# A nanobody against an ArsR family regulator

The target was an ArsR family transcriptional regulator from Halopelagius, possibly a single domain of it, and the binder was a 121-residue nanobody.

Target sequence: MNSGSSQPVDERFTAFADASRRTILSTLCERSSGDGAPAVSIETLTTELASDGGRDDPDGRADGGRVPGGRSPSADAKVELVHVHLPALERAGLAERDDGRVRLVEDPAVVERGLELAETFR

Starting nanobody: QVQLVESGGGLVQAGGSLRLSCAASGFTVSDAATYWYRQAPGKEREWVAAITAGLGRTRYADSVKGRFTISRDNAKNTVYLQMNSLKPEDTAVYYCNVRAFVGIWELEKYWGQGTQVTVSA

Predicted structure:
């Protein structure tokens, strides 16, 4: 039973709270061209997350051993994308997977509002 | 209630300019995202430009990038599409589409009736 929300409102605020998920959503909005939601490959999204740093520190050397264990930042980004971020976006009703690709299921105007609200709270 | 009135269309020679207006009533344009679409005879409707609610980020279709500019005048509650360097292939009926927020995550969508733009060679 949903916790009194007929919409995934709490899931949506949670989805927008993470910097990597905001990068994913921003990329999907830009690639949608405002018209439809053409699907973006997981490889493209992984590249965006790896090049953007996904968080605030793209080299992973500030204090972290994000690369210990032999994985590149790109491999880490893909693992997080597939196992953490995409499920969260799906639970929030913002995106869905289709055959190795991701598309918005929400109107890009709604997603842009969520991105703006997240900036306001920072 | 909500009304959208498009204006500014007309006949212009190639290379010319037009400014389309989408004047809104019944809501505040800065609380809505506005999209311009066009439909040429015998073709499917296509997206042209968008301006987001709030911060007013703009996006453009590749075919118009660098020639068209979308903008918003909150005092007049109006969204504009400035069209420069017009080409015959820009000939179409232009529609504004407003996505007005009625909740945090909920939109109502409204369409104007369209304004004709004809670009002669």
């Amino acid at each position: 039973m949903n916790s009194g929300s007929s919409q995934p409102v709490d899931e949506r605020f949670t989805a927008f709270a993470d910097a990597s998920r905001r990068t994913i959503l921003s990329t999907l909005c830009e690639r949608s061209s405002g018209d439809g939601a053409p699907a973006v490959s997981i490889e493209t999204l992984t590249t965006e997350l790896a090049s953007d740093g996904g968080r605030d520190d793209p080299d992973g050397r500030a204090d972290g051993g994000r690369v210990p264990g032999g994985r590149s930042p790109s491999a880490d980004a893909k693992v997080e994308l597939v196992h953490v971020h995409l499920p969260a976006l799906e639970r929030a009703g913002l995106a869905e997977r289709d055959d190795g690709r991701v598309r918005l299921v929400e109107d890009p105007a709604v997603v842009e509002r969520g991105l703006e609200l997240a900036e306001t709270f920072r | 209630q909500v009304q959208l009135v498009e204006s500014g269309g007309g006949l212009v020679q190639a290379g010319g300019s037009l400014r389309l207006s989408c004047a809104a009533s019944g809501f505040t344009v800065s609380d809505a995202a506005t999209y311009w679409y066009r439909q040429a005879p015998g073709k499917e409707r296509e997206w042209v430009a968008a301006i987001t609610a709030g911060l007013g980020r703009t996006r453009y279709a590749d075919s118009v990038k660098g020639r068209f500019t979308i903008s918003r005048d909150n005092a007049k509650n109006t969204v504009y599409l400035q069209m420069n360097s017009l080409k015959p292939e820009d000939t179409a009926v232009y529609y504004c589409n407003v996505r007005a927020f009625v909740g945090i995550w909920e939109l109502e969508k409204y369409w104007g009736q369209g304004t004709q733009v004809t670009v002669s060679a």

The site comprised a helical stretch of the target from P108 to E119, the preceding D107, a patch formed by R12, F13 and F16, and a helix-to-loop segment from C29 to D35. Nanobody numbering is sequential along the chain. The structures were computed rather than measured, so every effect on binding is a prediction.

At the start, the nanobody's CDR2 faced target E112 and E116, while its Y35, Y37 and W47 met the loop around target G34. In CDR3, R99 and K109 paired with target D107, F101 lay against target V110 and R113, and W105 reached the patch around target F13. Each mutant was made from the running best and compared with it.

## The CDR loops along the target helix

For the A33L/Y35F/E106Q mutant, the predicted strength of binding shrank sharply. The nanobody's A33 had grazed target A109, Y35 had rested on target G34, and E106 had no steady partner. The mutant could not be placed with confidence, leaving no contacts to show whether added bulk, the missing hydroxyl or the lost charge mattered.

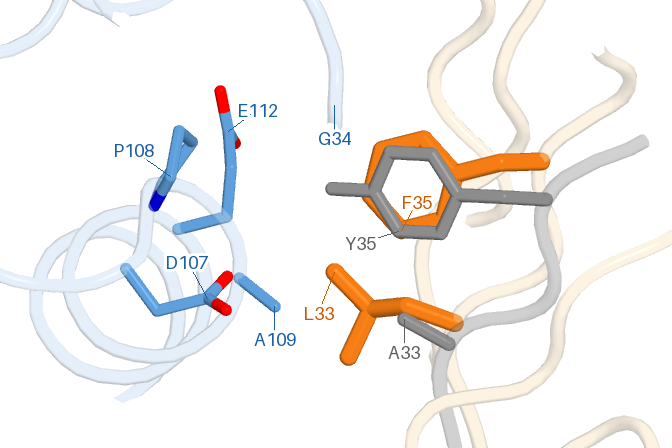
Y35F and A33L near target G34, A109 and E112, with old side chains gray, new ones orange and target residues blue. Each close-up shows one of several predicted models, with close polar atoms joined by dashes; a bond that most other predictions lack is treated as absent in the text.

Mutant A53L/R57L/I104Y behaved as a weaker binder in the prediction. L53 reached target R113, and Y104 added packing against target F13, R113 and L117 while keeping its backbone hydrogen bond. However, L57 could not replace arginine's salt bridge to target E112, a loss that may have outweighed the extra packing.

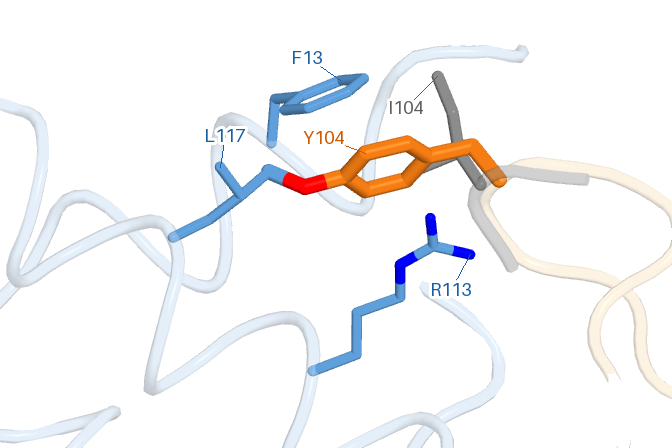
I104Y beside target F13, R113 and L117.

The L107I/K109R mutant was predicted to bind more tightly, and it became the running best. The nanobody's residue 107 still packed against target D107 and V110, and its residue 109 still formed a salt bridge with that aspartate. Arginine's broad guanidinium group suits a carboxylate, but the unchanged partners did not explain the gain or reveal which change supplied it.

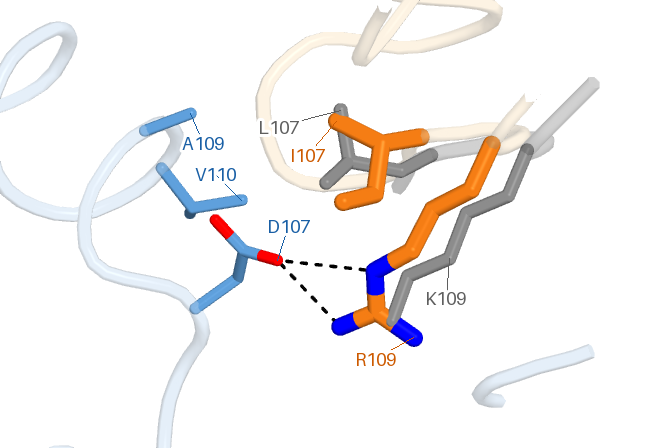
L107I and K109R near target D107, A109 and V110.

With the running best as the baseline, R59M/I104E lowered predicted affinity greatly. No reliable binding arrangement emerged. Methionine could not maintain R59's salt bridge to target E112, and glutamate put a charge where I104 had hydrogen-bonded through its backbone to target R113. Either change could have been responsible.

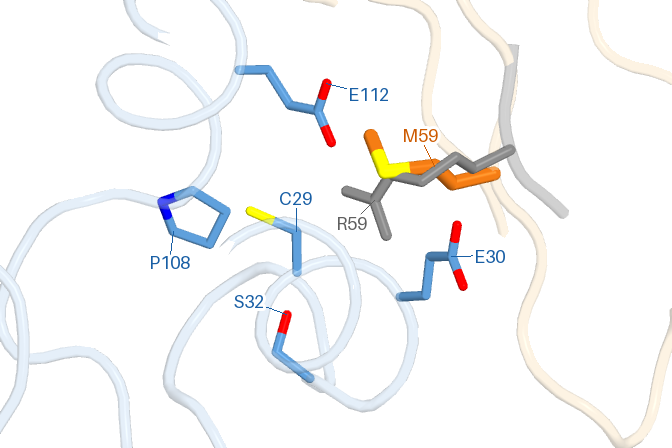
R59M near target C29, S32 and E112.

Carrying T52S/A53V/E106D, the nanobody was expected to bind about as before. S52 packed on target E112 as threonine had, V53 reached target R113, and D106 gave up a glancing touch on target N2. New hydrogen bonds from R59 and G103 may have been offset by the loss of one that Y35 made to the target A109 backbone in the running best. The changes were not kept.

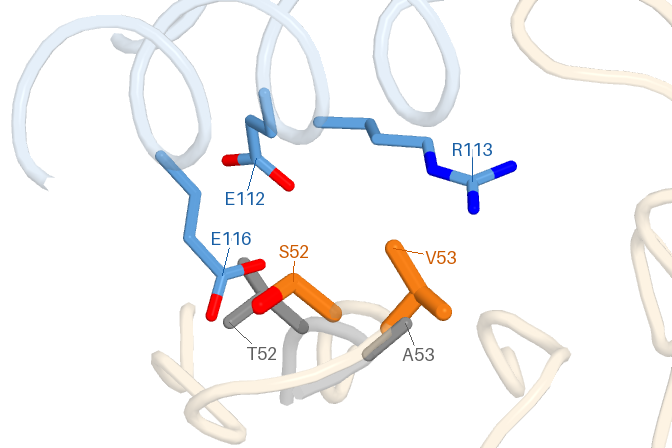
T52S and A53V beside target E112, R113 and E116.

For F101I/I107M, the computed strength of binding fell steeply. The nanobody's F101 and I107 had both packed against target V110, with the ring also covering target R113. Perhaps that surface needed their particular shapes as well as their hydrophobicity, though the mutant's position was too uncertain to tell.

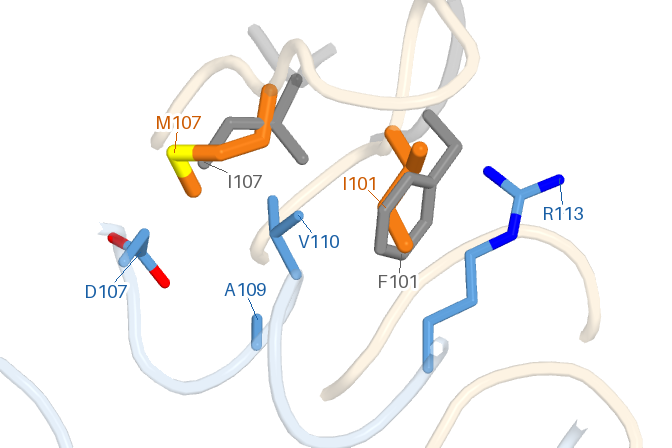
F101I and I107M near target D107, V110 and R113.

## CDR2 and the acidic side of the site

Mutant A33G/Y35Q/R59K was modelled as a poorer binder. G33 lost its light contact with target A109, and Q35 touched target G34 without tyrosine's packing and hydrogen bond at A109. K59 hydrogen-bonded to target C29 and S32 but no longer paired with E112, so keeping the positive charge had not preserved the salt bridge.

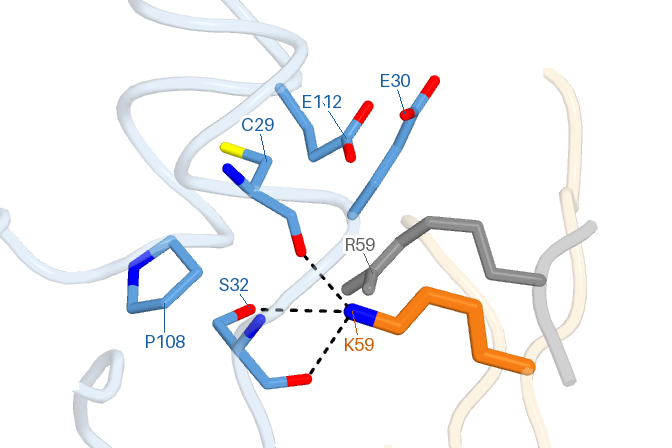
R59K among target C29, S32 and E112.

Taken alone, T52S/E106D was predicted to bind about as tightly as the running best. S52 exchanged packing on target E112 for a hydrogen bond to target E116, apparently an even trade, and D106 had no steady partner. The running best stayed in place.

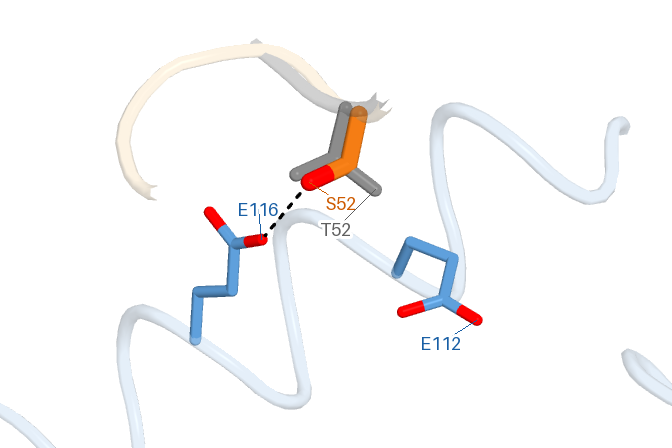
T52S beside target E112 and E116.

Against the same baseline, T52S/L55G/E106D raised predicted affinity and was carried forward. Since the other two changes had been neutral together, the gain pointed to L55G, at least in their company. Leucine's packing and backbone hydrogen bond at target E116 disappeared, but G54 gained a backbone bond to that glutamate, S52 hydrogen-bonded to it too, and R57 packed on target E112. Glycine probably let the loop settle more closely around the carboxylate.

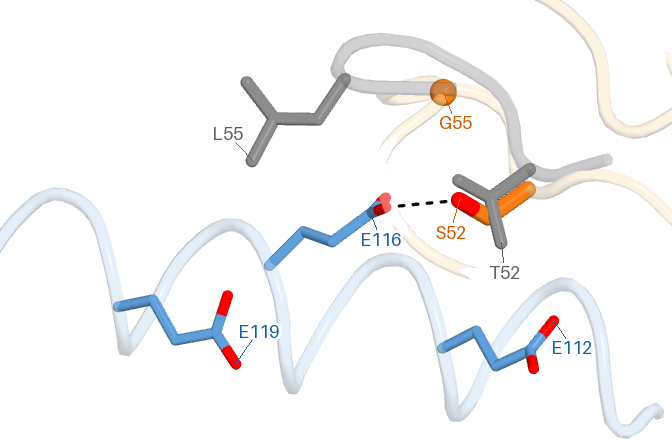
T52S and L55G near target E112, E116 and E119.

With R59Y/R109F, the nanobody was expected to bind far less readily. Its R59 had linked target C29, S32 and E112, and its R109 had paired with target D107. No convincing complex was found, plausibly because neutral rings could not replace salt bridges to these acids.

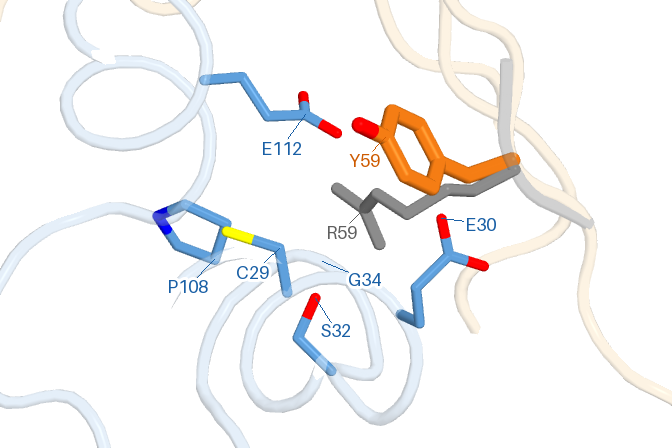
R59Y, laid onto the earlier design's pose, near target C29, S32 and E112.

## CDR3 and the neighboring loops

For G56R/R99Y/F101A, predicted binding weakened drastically. The nanobody's G56 had bonded through its backbone to target E116, R99 had bridged target D35 and D107, and F101 had covered target V110 and R113. With loop flexibility, charge and aromatic surface all altered, and no dependable placement, the loss could not be assigned to one change.

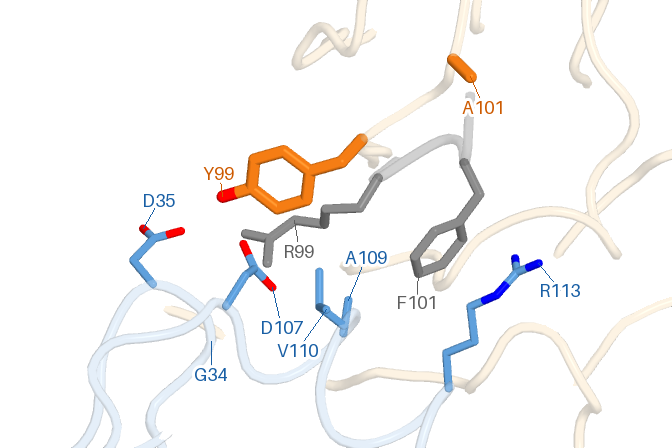
R99Y and F101A, laid onto the earlier design's pose, near target D35, D107, V110 and R113.

Mutant A53V/A100L behaved as an improved binder in the model and became the running best. V53 packed against target R113, where alanine had only brushed E116, and the G103 backbone gained a hydrogen bond to the same arginine, although A33 lost its packing on target A109. Position 100 had no steady target contact with either side chain. Because A53V had earlier appeared in a neutral mutant, the benefit may have depended on the altered CDR2 or on an indirect effect of L100.

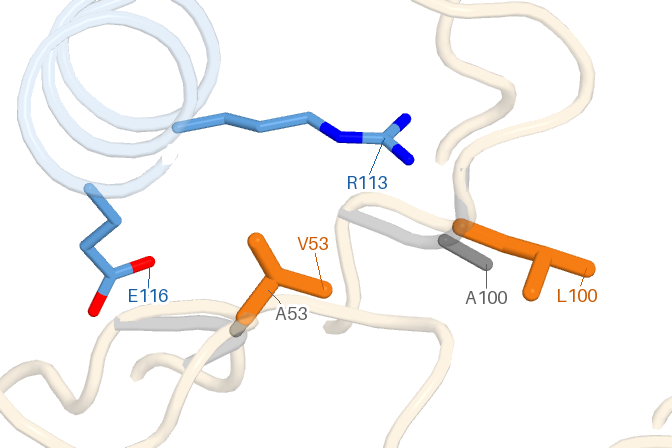
A53V and A100L, with target R113 and E116.

The Y35Q/R57I/W105N mutant was predicted to bind much less tightly. W105 had spread across target R12, F13, F16, V110 and G114, whereas the small, polar asparagine only skimmed that region. Q35 again lost target A109, I57 lost target L115, and V53 came off target R113. Uncovering the hydrophobic patch was a likely cost, though not an isolated one.

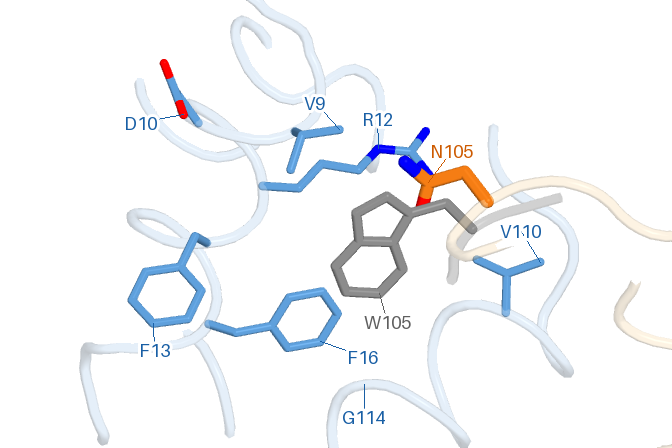
W105N beside target R12, F13, F16 and V110.

Relative to the running best, Y35Q/G55R/R99Y cut predicted affinity severely. Q35 had no steady contact, and Y99 kept packing on target D107 and A109 but offered a hydrogen bond to D107 in place of salt bridges to target D35 and D107. R55 found a salt bridge to target E119, yet S52, G54 and G56 all lost their hydrogen bonds to target E116.

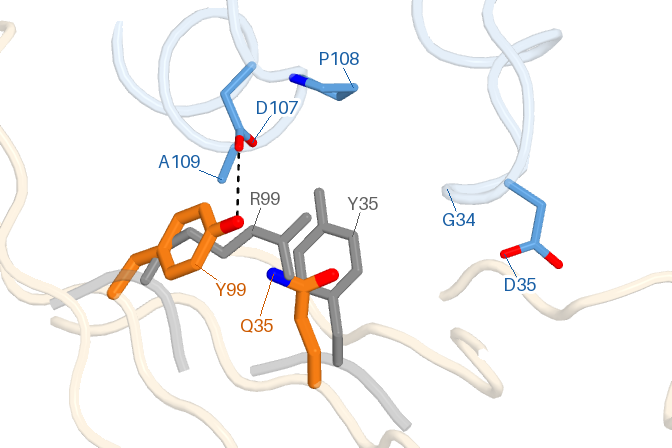
R99Y and Y35Q near target G34, D35, D107 and A109.

Bearing I104V/I107V, the nanobody was expected to bind much as before. V104 lost the packing on target F13 but kept its backbone bond to target R113, while V107 only grazed target D107 and V110. These side-chain contacts seemed to tolerate trimming, but the changes were not adopted.

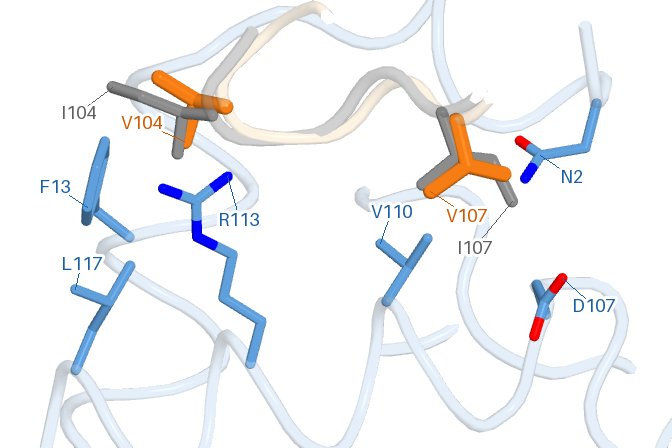
I104V and I107V near target F13, D107, V110 and R113.

For F101N/G103V, the modelled strength of binding dropped heavily, and the nanobody had no credible placement. Asparagine removed the ring that had lain on target V110 and R113. Valine may also have restricted the backbone shape that let G103 hydrogen-bond to that arginine.

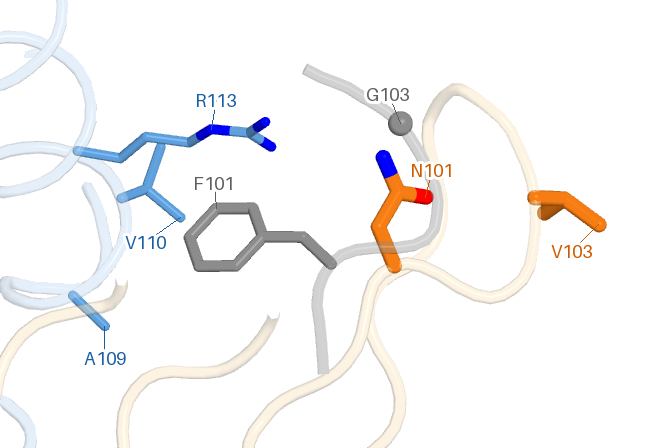
F101N and G103V, laid onto the earlier design's pose, near target A109, V110 and R113.

Mutant V53A/G55R/I104V behaved as a weaker predicted binder. A53 gave up packing on target R113, and V104 again lost target F13, which had been tolerated before. R55 formed salt bridges with target E116 and E119, and R57 with target E112, but the hydrogen bonds from S52, G54 and G56 to E116 vanished. Both G55R mutants lost this network, suggesting that the loop's fit mattered more than added charge.

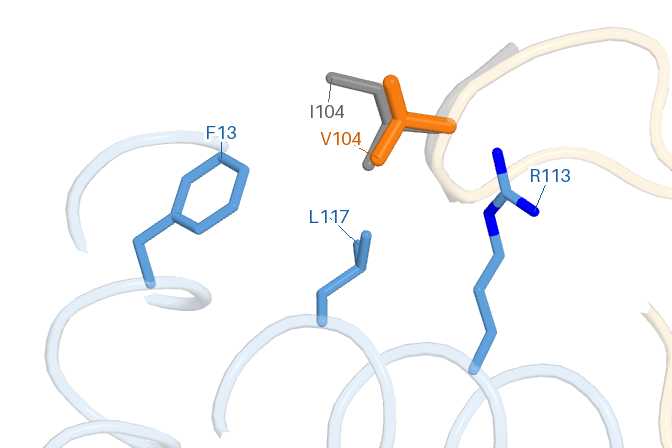
I104V beside target F13, R113 and L117.

## The complete interface

The best design overall carried T52S/A53V/L55G/A100L/E106D/L107I/K109R. It was predicted to bind far better than the starting nanobody, with a confidently modelled interface.

Final nanobody: QVQLVESGGGLVQAGGSLRLSCAASGFTVSDAATYWYRQAPGKEREWVAAISVGGGRTRYADSVKGRFTISRDNAKNTVYLQMNSLKPEDTAVYYCNVRLFVGIWDIERYWGQGTQVTVSA

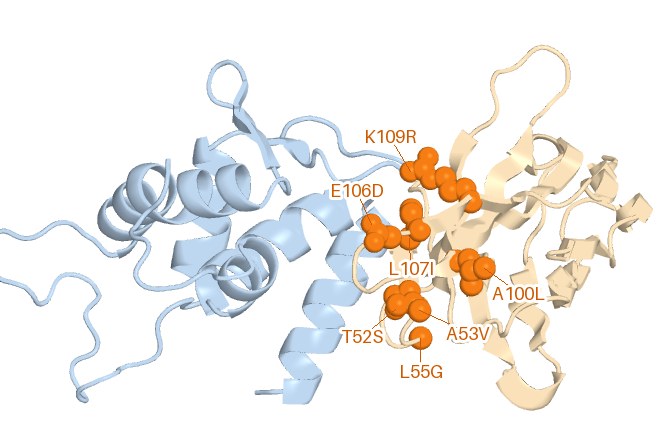
The final complex, with the target pale blue, the nanobody pale orange and side chains differing from the start as orange spheres.

The predictions favored a nanobody that met the target's acids with well-placed arginines: R59 at target E112, R99 at target D35 and D107, and R109 also at D107, with R57 lying along the helix. Target E116 was best served by a small hydroxyl at nanobody position 52 and a flexible run of glycines from 54 to 56.

They also favored aromatic side chains, with W105 over target F13 and F16, F101 on target V110 and R113, and Y35 at target G34 and A109. The nanobody's V53 and the backbones of G103 and I104 completed the hold on target R113, while positions 104 and 107 accepted either isoleucine or valine.

The changes to avoid, on these predictions, were replacing those arginines, shrinking or exchanging those rings, and putting a large side chain at position 55. Most of these warnings came from combined changes, so they applied more firmly to the groups tested than to any single residue.